# A nanobody against a Steinernema VWFC domain-containing protein

Our target is a VWFC domain-containing protein from the nematode Steinernema, and the sequence we use may be just one domain of it.

Here is the target: MNVLIPLFFAVLVSAQAERSYLPGSWSAWTNVCTDVCGLCGTTVRIRRCLAGTCVGDVREDTKERCGPELCPFPRRTCCGSAKPGREGKHIVCVEPANA

Our binder is a nanobody, which starts as: QVQLQESGGGLVQAGESLRLSCAASGGIFDLWIMGWFRQAPGKEREFVASIYVEVGLTYAMDFVKGRFTISRDNSKNTLYLQMNSLKPEDTAVYYCAASRNPKVPGKPEKWDYWGQGTQVTVSS

Predicted starting complex, target first:
Amino acid sequence: MNVLIPLFFAVLVSAQAERSYLPGSWSAWTNVCTDVCGLCGTTVRIRRCLAGTCVGDVREDTKERCGPELCPFPRRTCCGSAKPGREGKHIVCVEPANA
Amino acid sequence: QVQLQESGGGLVQAGESLRLSCAASGGIFDLWIMGWFRQAPGKEREFVASIYVEVGLTYAMDFVKGRFTISRDNSKNTLYLQMNSLKPEDTAVYYCAASRNPKVPGKPEKWDYWGQGTQVTVSS
């Protein structure tokens, strides 16, 4: 919204005066997981408004699974249909191959 | 400087419920995540649950899953832990914690700010 265009603003601005926005400064997106192991979580990316008025969401949920490390006892080792499997030189939770 | 003040601890019988509160004050606008830890006598402090302040995303450890619920009242800058179906093994000092780092592990040494703790004792 332009704040300095004077008189024709009076009419247009009645709808916009309630929501004066300065462009905000968003933080970078940061990926976090909803869980820590077992491939039990999904990736969520989050950010926050650092300055001004930010337009947009603070969070975007995804369906990308995350946290593949094996869960320590007493947690179930892997969630859902995931099972311990090899990924390179590590044993992590992986989904079984689908048909 | 962020300050955290817990309250709501006490003595209860097994099966009962208790709600802990943590009031946050000071430079709280740059906190990303708050959480609860607990420490039983002779044990190390262990992670219980966390919430991302702005987004409300929560995580809780399995040993409390379904029994404890973490929440936050943004208008009061207060973190809560609702503890239901309490067991004697839940007996511990419960600590509120907070961090400016959104990627903290469940390790106490990675969290920036701590409350003084509130005692919860569950009798059998």
């Amino acid at each position: 919204m332009n704040v300095l265009i004077p008189l024709f603003f009076a009419v247009l601005v009645s709808a916009q005066a309630e929501r004066s926005y300065l462009p905000g400064s968003w933080s970078a997106w940061t990926n976090v997981c909803t869980d820590v192991c077992g491939l039990c979580g999904t990736t969520v990316r989050i950010r926050r408004c650092l300055a001004g008025t930010c337009v947009g969401d603070v969070r975007e949920d995804t369906k990308e699974r995350c946290g593949p490390e094996l869960c320590p006892f007493p947690r179930r080792t892997c969630c859902g249909s995931a099972k311990p499997g090899r990924e390179g030189k590590h044993i992590v939770c992986v989904e079984p191959a689908n048909a | 400087q962020v300050q955290l003040q817990e309250s709501g601890g006490g003595l209860v019988q097994a099966g009962e419920s208790l709600r802990l509160s943590c009031a946050a004050s000071g430079g709280i606008f740059d906190l990303w995540i708050m959480g609860w830890f607990r420490q039983a006598p002779g044990k190390e402090r262990e992670f219980v649950a966390s919430i991302y302040v702005e987004v409300g995303l929560t995580y809780a450890m399995d040993f409390v899953k379904g029994r404890f619920t973490i929440s936050r009242d943004n208008s009061k800058n207060t973190l809560y832990l609702q503890m239901n179906s309490l067991k004697p093994e839940d007996t511990a000092v419960y600590y509120c914690a907070a961090s400016r780092n959104p990627k903290v592990p469940g390790k106490p040494e990675k969290w920036d700010y701590w409350g003084q703790g509130t005692q919860v004792t569950v009798s059998s």

Numbering is sequential along each chain, with no antibody scheme. The site spans the target's strands and loops, mixing greasy side chains such as V32, V36 and I46 with charged ones such as D35, R48, R59 and R75. Every structure and binding effect here is a model's prediction, and experiments might tell a different story.

Each candidate is built on, and compared with, the best design so far, which I'll call the current lead.

## The loops and the target's arginines

We begin with F29S in CDR1 and P105R in CDR3, whose predicted affinity is higher than the starting design's. Binder position 29 keeps its backbone hydrogen bond to target R48, a bond that needs no aromatic ring. R105 grazes target V36 and G67, where proline made no steady contact. Elsewhere, binder D30 loses its backbone bond to R48, and binder K65 no longer sits near the like charge of target R75. We can't divide the credit, and both mutations go into the current lead.

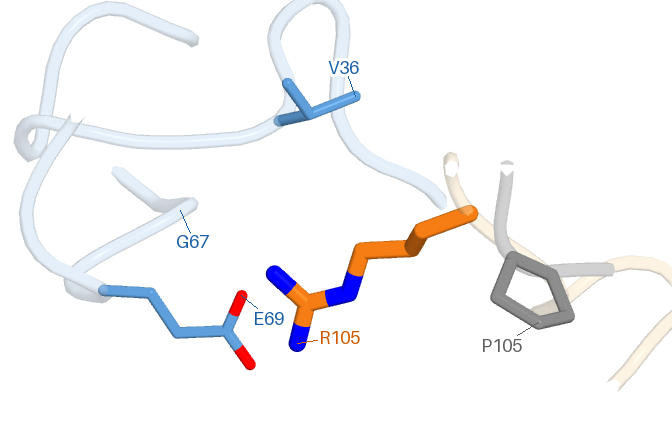
P105R beside target V36, G67 and E69, with the old side chain gray, the new one orange and target residues blue. Here and below, any dashes link polar atoms that lie close in one sampled model; the description keeps to bonds found in a majority of the models.

Next, E54L in CDR2 likely favors complex formation. The glutamate had a salt bridge with target R48, and leucine simply leans against that residue. Binder V55 gains a backbone hydrogen bond to target R59, while a backbone bond to R48 passes from binder S29 to D30. Arginine has a hydrocarbon stem, and covering it may be worth more than an exposed ion pair. We carry L54 forward.

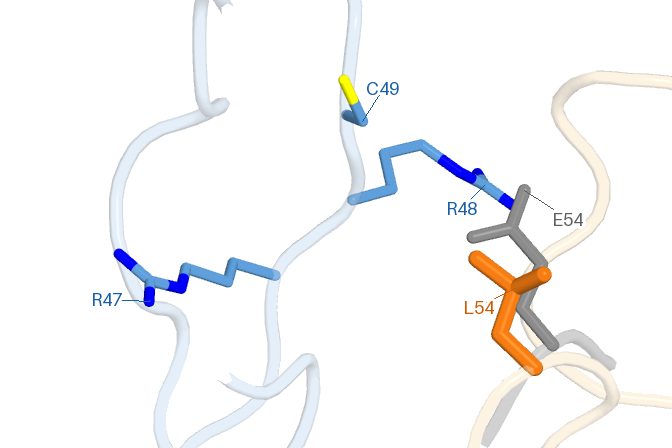
E54L with target R47, R48 and C49.

With L57D, also in CDR2, the binder is predicted to bind much less readily. Leucine lay against target V44 and R59. Aspartate stays with R59 and even forms a salt bridge, but it gives up V44, and the backbone bond from binder V55 to R59 goes too. The ion pair apparently can't repay those losses.

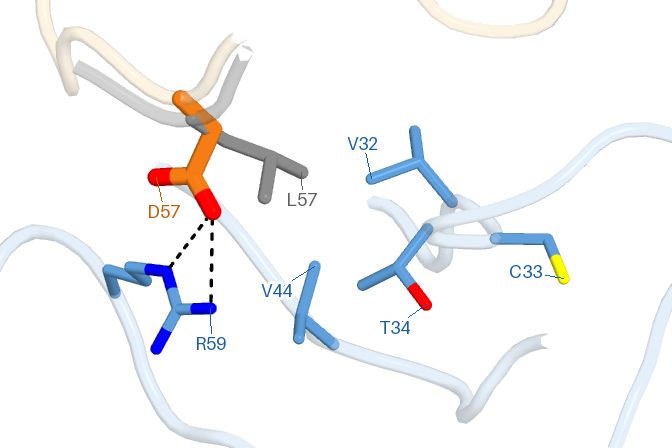
L57D with target V32, C33, T34, V44 and R59.

Against the current lead, W32Y in CDR1 plus G56P in CDR2 sharply lowers predicted affinity. The tryptophan spanned target I46, R47 and R48, and the smaller tyrosine misses R47. Position 56 only brushes target R59 either way, but its neighbors suffer: binder Y52 leaves target I46, and binder V55 loses target V58 and its bond to R59. The smaller ring, the stiffer loop or both could be responsible.

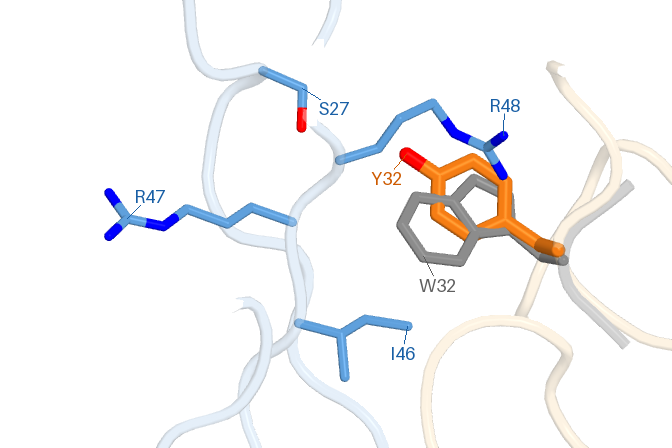
W32Y with target S27, I46, R47 and R48.

Introducing L57Q is expected to lower binding greatly. Where leucine covered target V44 and R59, we now have no reliable binding geometry to inspect. Glutamine is neutral, so the trouble with aspartate probably went beyond charge. Both results suggest that this spot prefers a hydrophobic side chain.

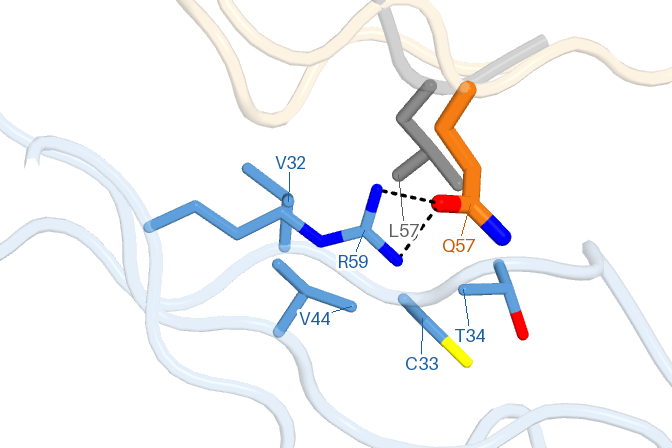
L57Q with target V32, C33, T34, V44 and R59.

## CDR1 and CDR2 around target R48

Following D30S in CDR1 and V53I in CDR2, the modelled complex is less stable. Binder D30 made a backbone hydrogen bond to target R48, which serine barely reaches, though binder S29 picks up such a bond. Position 53 has no steady target contact before or after, yet binder L57 slips off target V44. The loops may have shifted, but we can't say which mutation is behind it.

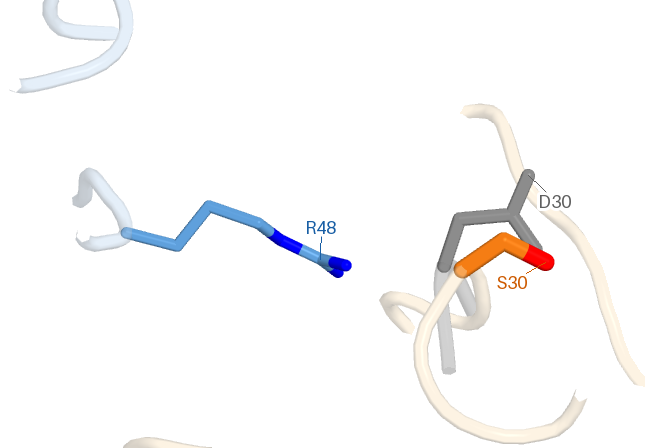
D30S with target R48.

For the candidate carrying W32T and Y59N, predicted affinity is far below the current lead's. Two large aromatics go at once: binder W32 from target I46, R47 and R48, and binder Y59, in CDR2, from target D35, V36 and a hydrogen bond with R75. Small polar replacements would cover less surface, but the complex can't be placed with confidence, and we can't separate their effects.

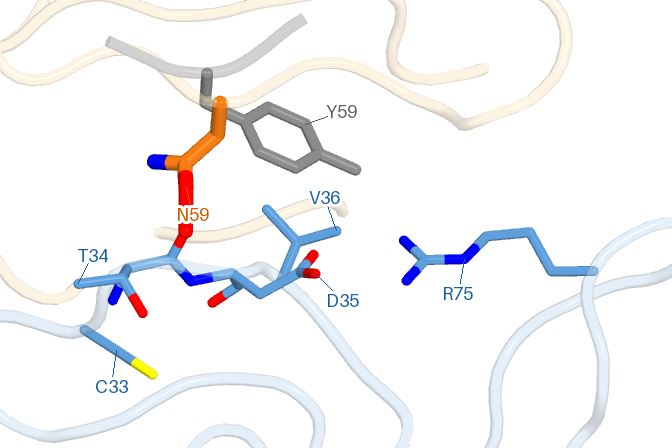
Y59N with target C33, T34, D35, V36 and R75.

S29W likely disfavors complex formation, and strongly. Serine and tryptophan both make only glancing contact with target R48, so the contacts don't explain this. Perhaps the bulky ring disturbs the shape of CDR1.

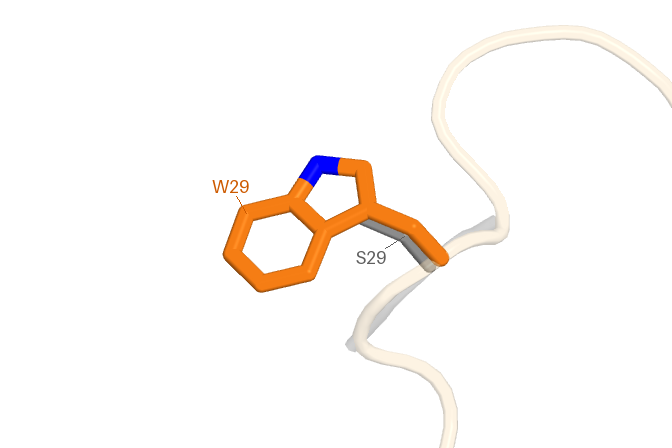
S29W, with no target residue close enough to be drawn.

Give the binder S29T and L31S, both in CDR1, and it is expected to bind far less readily. In the current lead, S29 skims target R48 and L31 donates or accepts a backbone hydrogen bond there. The variant has no dependable pose. Serine could make the same backbone bond, so the leucine side chain may help hold the loop in place, though threonine's added branch could also be the problem.

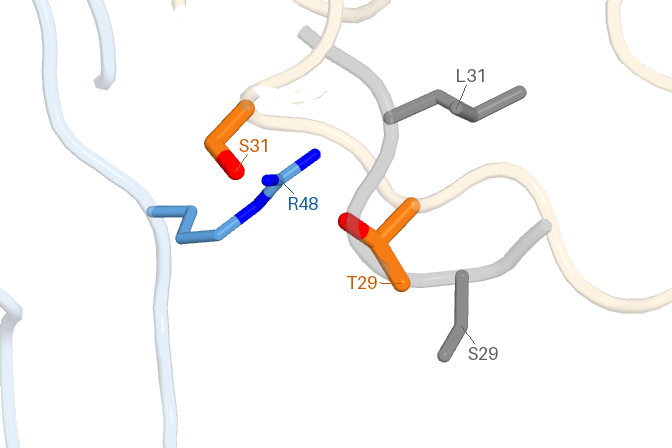
L31S and S29T near target R48, with the variant laid onto the earlier design's pose.

Taking the current lead as baseline, S29W with L54E lowers predicted affinity. W29 again just grazes target R48. The restored glutamate rests against R48, as leucine did, without recovering its salt bridge, and binder V55 loses its backbone bond to target R59. Notice that the drop is smaller than for S29W alone. The contacts don't tell us why, and leucine's advantage at position 54 may depend on its surroundings.

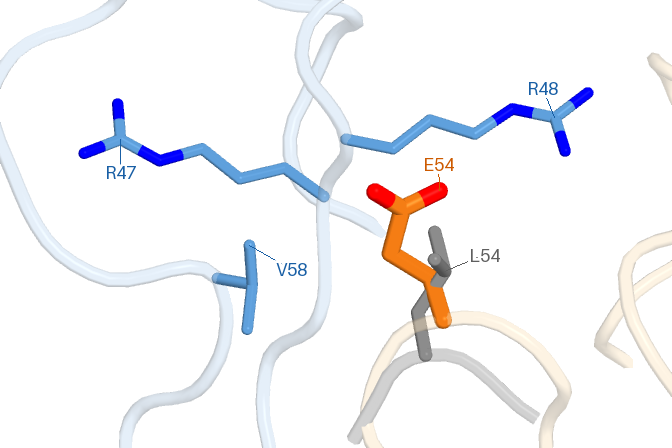
L54E with target R47, R48 and V58.

## The central patch, from target V32 to R59

Introducing Y59N on its own is predicted to lower binding a great deal. Asparagine still touches target D35 and V36, and adds hydrogen bonds to the backbone of target T34 and D35. But the tyrosine's hydrogen bond to target R75 is gone, as is binder V55's bond to target R59. The ring's size and reach seem to matter more than new polar contacts close by.

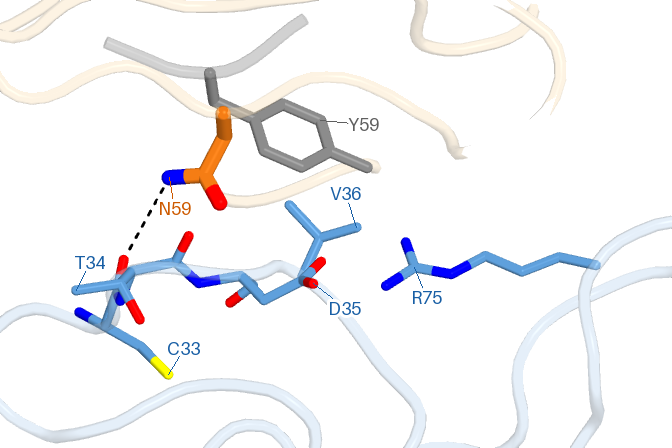
Y59N with target C33, T34, D35, V36 and R75.

After V55Y in CDR2, the computed complex is far less stable. Valine nestled among target I46, V58 and R59, with its backbone bonded to R59. Tyrosine keeps I46 and V58 and finds a hydrogen bond to the backbone of target R47, but loses R59 entirely. I'd infer that the ring is too large to sit as valine does.

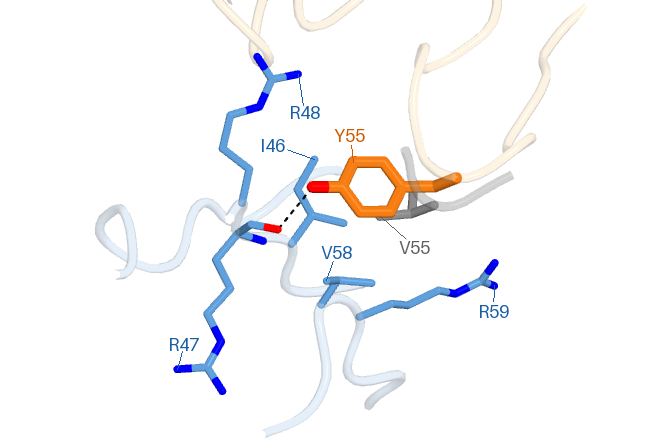
V55Y with target I46, R47, R48, V58 and R59.

The candidate with V55P and R105P has much lower predicted affinity than the current lead. Proline at 55 keeps valine's neighbors but loses the backbone bond to target R59, as we might expect of a residue with no amide hydrogen. Reverting 105 removes light contact with target D35 and V36. The wider interface shifts as well: binder L54 leaves target R48, binder K103 loses its bond to the backbone of target N31, and binder D62 approaches the like charge of target D35. Fresh contacts with target T34 and P74 evidently don't compensate, and either proline could contribute.

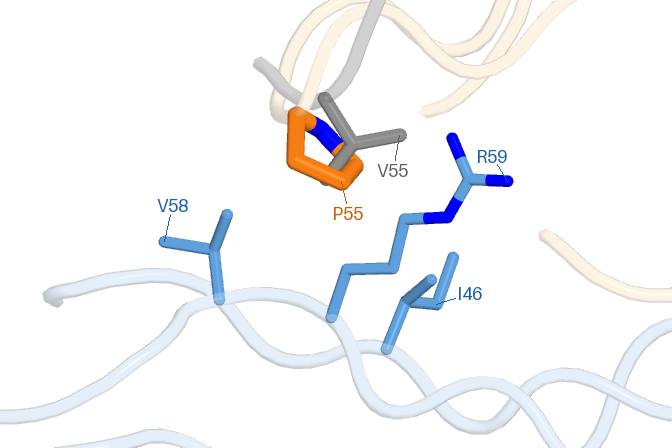
V55P with target I46, V58 and R59.

Y52P, in CDR2, likely weighs heavily against complex formation. The tyrosine covered the hydrophobic pair of target V32 and I46, and with proline no trustworthy arrangement emerges. Proline both removes the ring and constrains the backbone, and either might explain the loss.

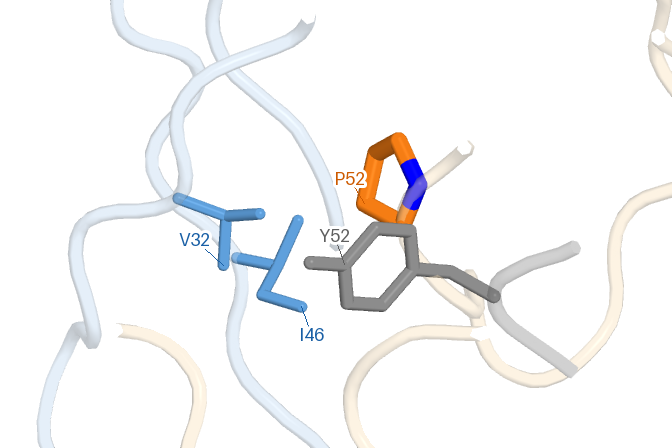
Y52P with target V32 and I46.

Carrying W32H, the binder is predicted to engage the target much less readily. Its placement becomes uncertain, so we can't see what survives of the contact with target I46, R47 and R48. Histidine is aromatic, but smaller and more polar. This single mutation suggests that tryptophan's broad face matters, in keeping with the tyrosine and threonine candidates.

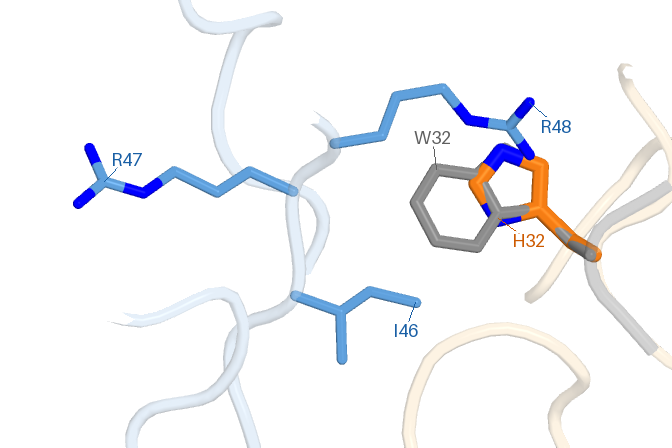
W32H with target I46, R47 and R48.

## The target's D35–V36 loop and its neighbors

Relative to the current lead, Y59D cuts predicted affinity steeply. The tyrosine's packing with target D35 and V36 and its hydrogen bond to R75 all disappear, leaving a carboxylate near the negative D35. As with asparagine, the short side chain seems unable to replace the ring, and here repulsion probably adds to the cost.

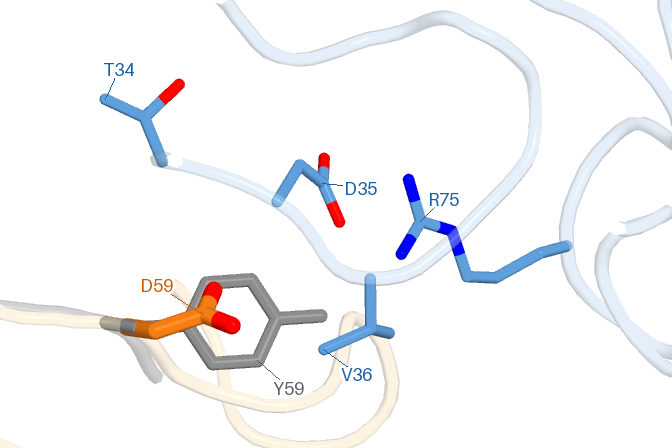
Y59D with target T34, D35, V36 and R75.

Introducing Y52R and L54W together is expected to reduce binding severely. Binder Y52 had covered target V32 and I46, and L54 had rested on target R48, but now no convincing complex forms in the model. A charge on that greasy patch could be costly, and so could extra bulk beside R48. The pair doesn't let us choose.

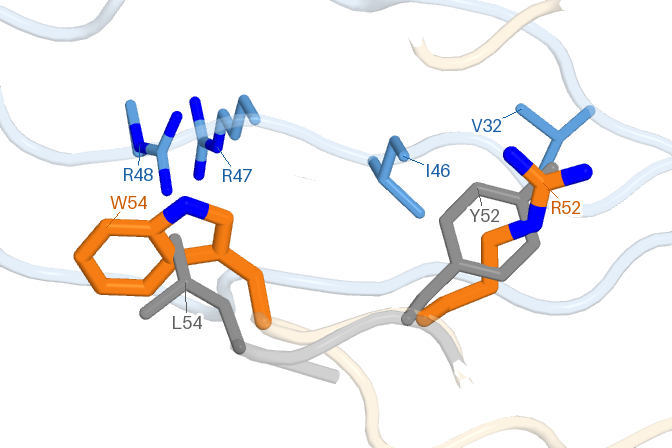
L54W and Y52R with target V32, I46, R47 and R48, the variant laid onto the earlier design's pose.

Following G106V in CDR3, the predicted complex is more stable. Glycine had no steady contact, whereas valine settles against target V36, and the neighboring binder R105 gains a hydrogen bond to the backbone of target D35. Valine plausibly supplies a hydrophobic partner for V36 while steadying a flexible loop. It joins the current lead.

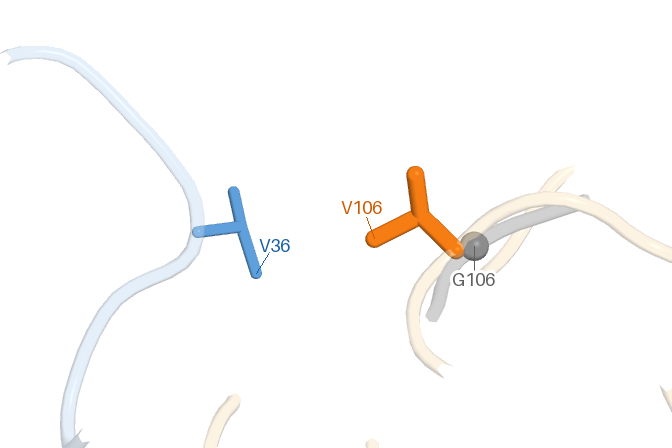
G106V with target V36.

## The whole interface

That gives us our best design, carrying F29S, E54L, P105R and G106V. It is predicted to bind far better than the starting nanobody, with a confidently modelled interface.

Its sequence is: QVQLQESGGGLVQAGESLRLSCAASGGISDLWIMGWFRQAPGKEREFVASIYVLVGLTYAMDFVKGRFTISRDNSKNTLYLQMNSLKPEDTAVYYCAASRNPKVRVKPEKWDYWGQGTQVTVSS

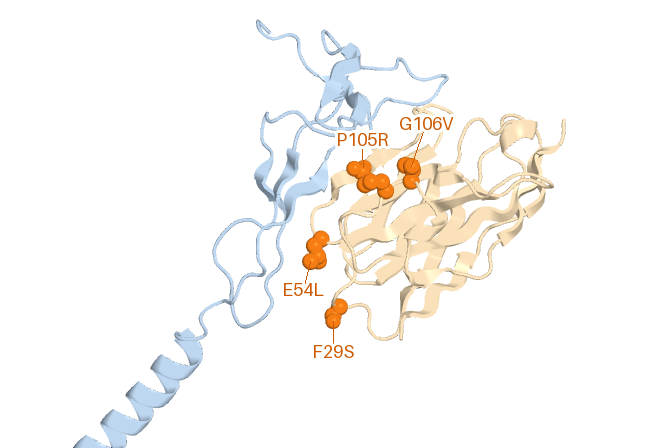
The final complex, with the target pale blue, the binder pale orange and side chains that differ from the start as orange spheres.

So what does this target want? The predictions favor broad aromatics at three binder positions: W32 across target I46, R47 and R48, Y52 over target V32 and I46, and Y59 along target D35 and V36, reaching R75. They also favor modest hydrophobic side chains: binder L54 on target R48, V55 among target I46, V58 and R59 with its backbone free to hydrogen bond, L57 on target V44 and R59, and V106 on target V36.

Around that core, the model has a small serine at binder position 29, CDR1 backbone bonds to target R48, and binder R105 bonded to the backbone of target C33 and D35, though the individual value of these is less certain.

The predictions argue against shrinking the aromatics, adding bulk at binder positions 29 or 55, putting proline into CDR2, making position 57 polar, or placing an acid beside target D35. And although this site is rich in arginine, they give us no reason to trade good hydrophobic contact for a salt bridge.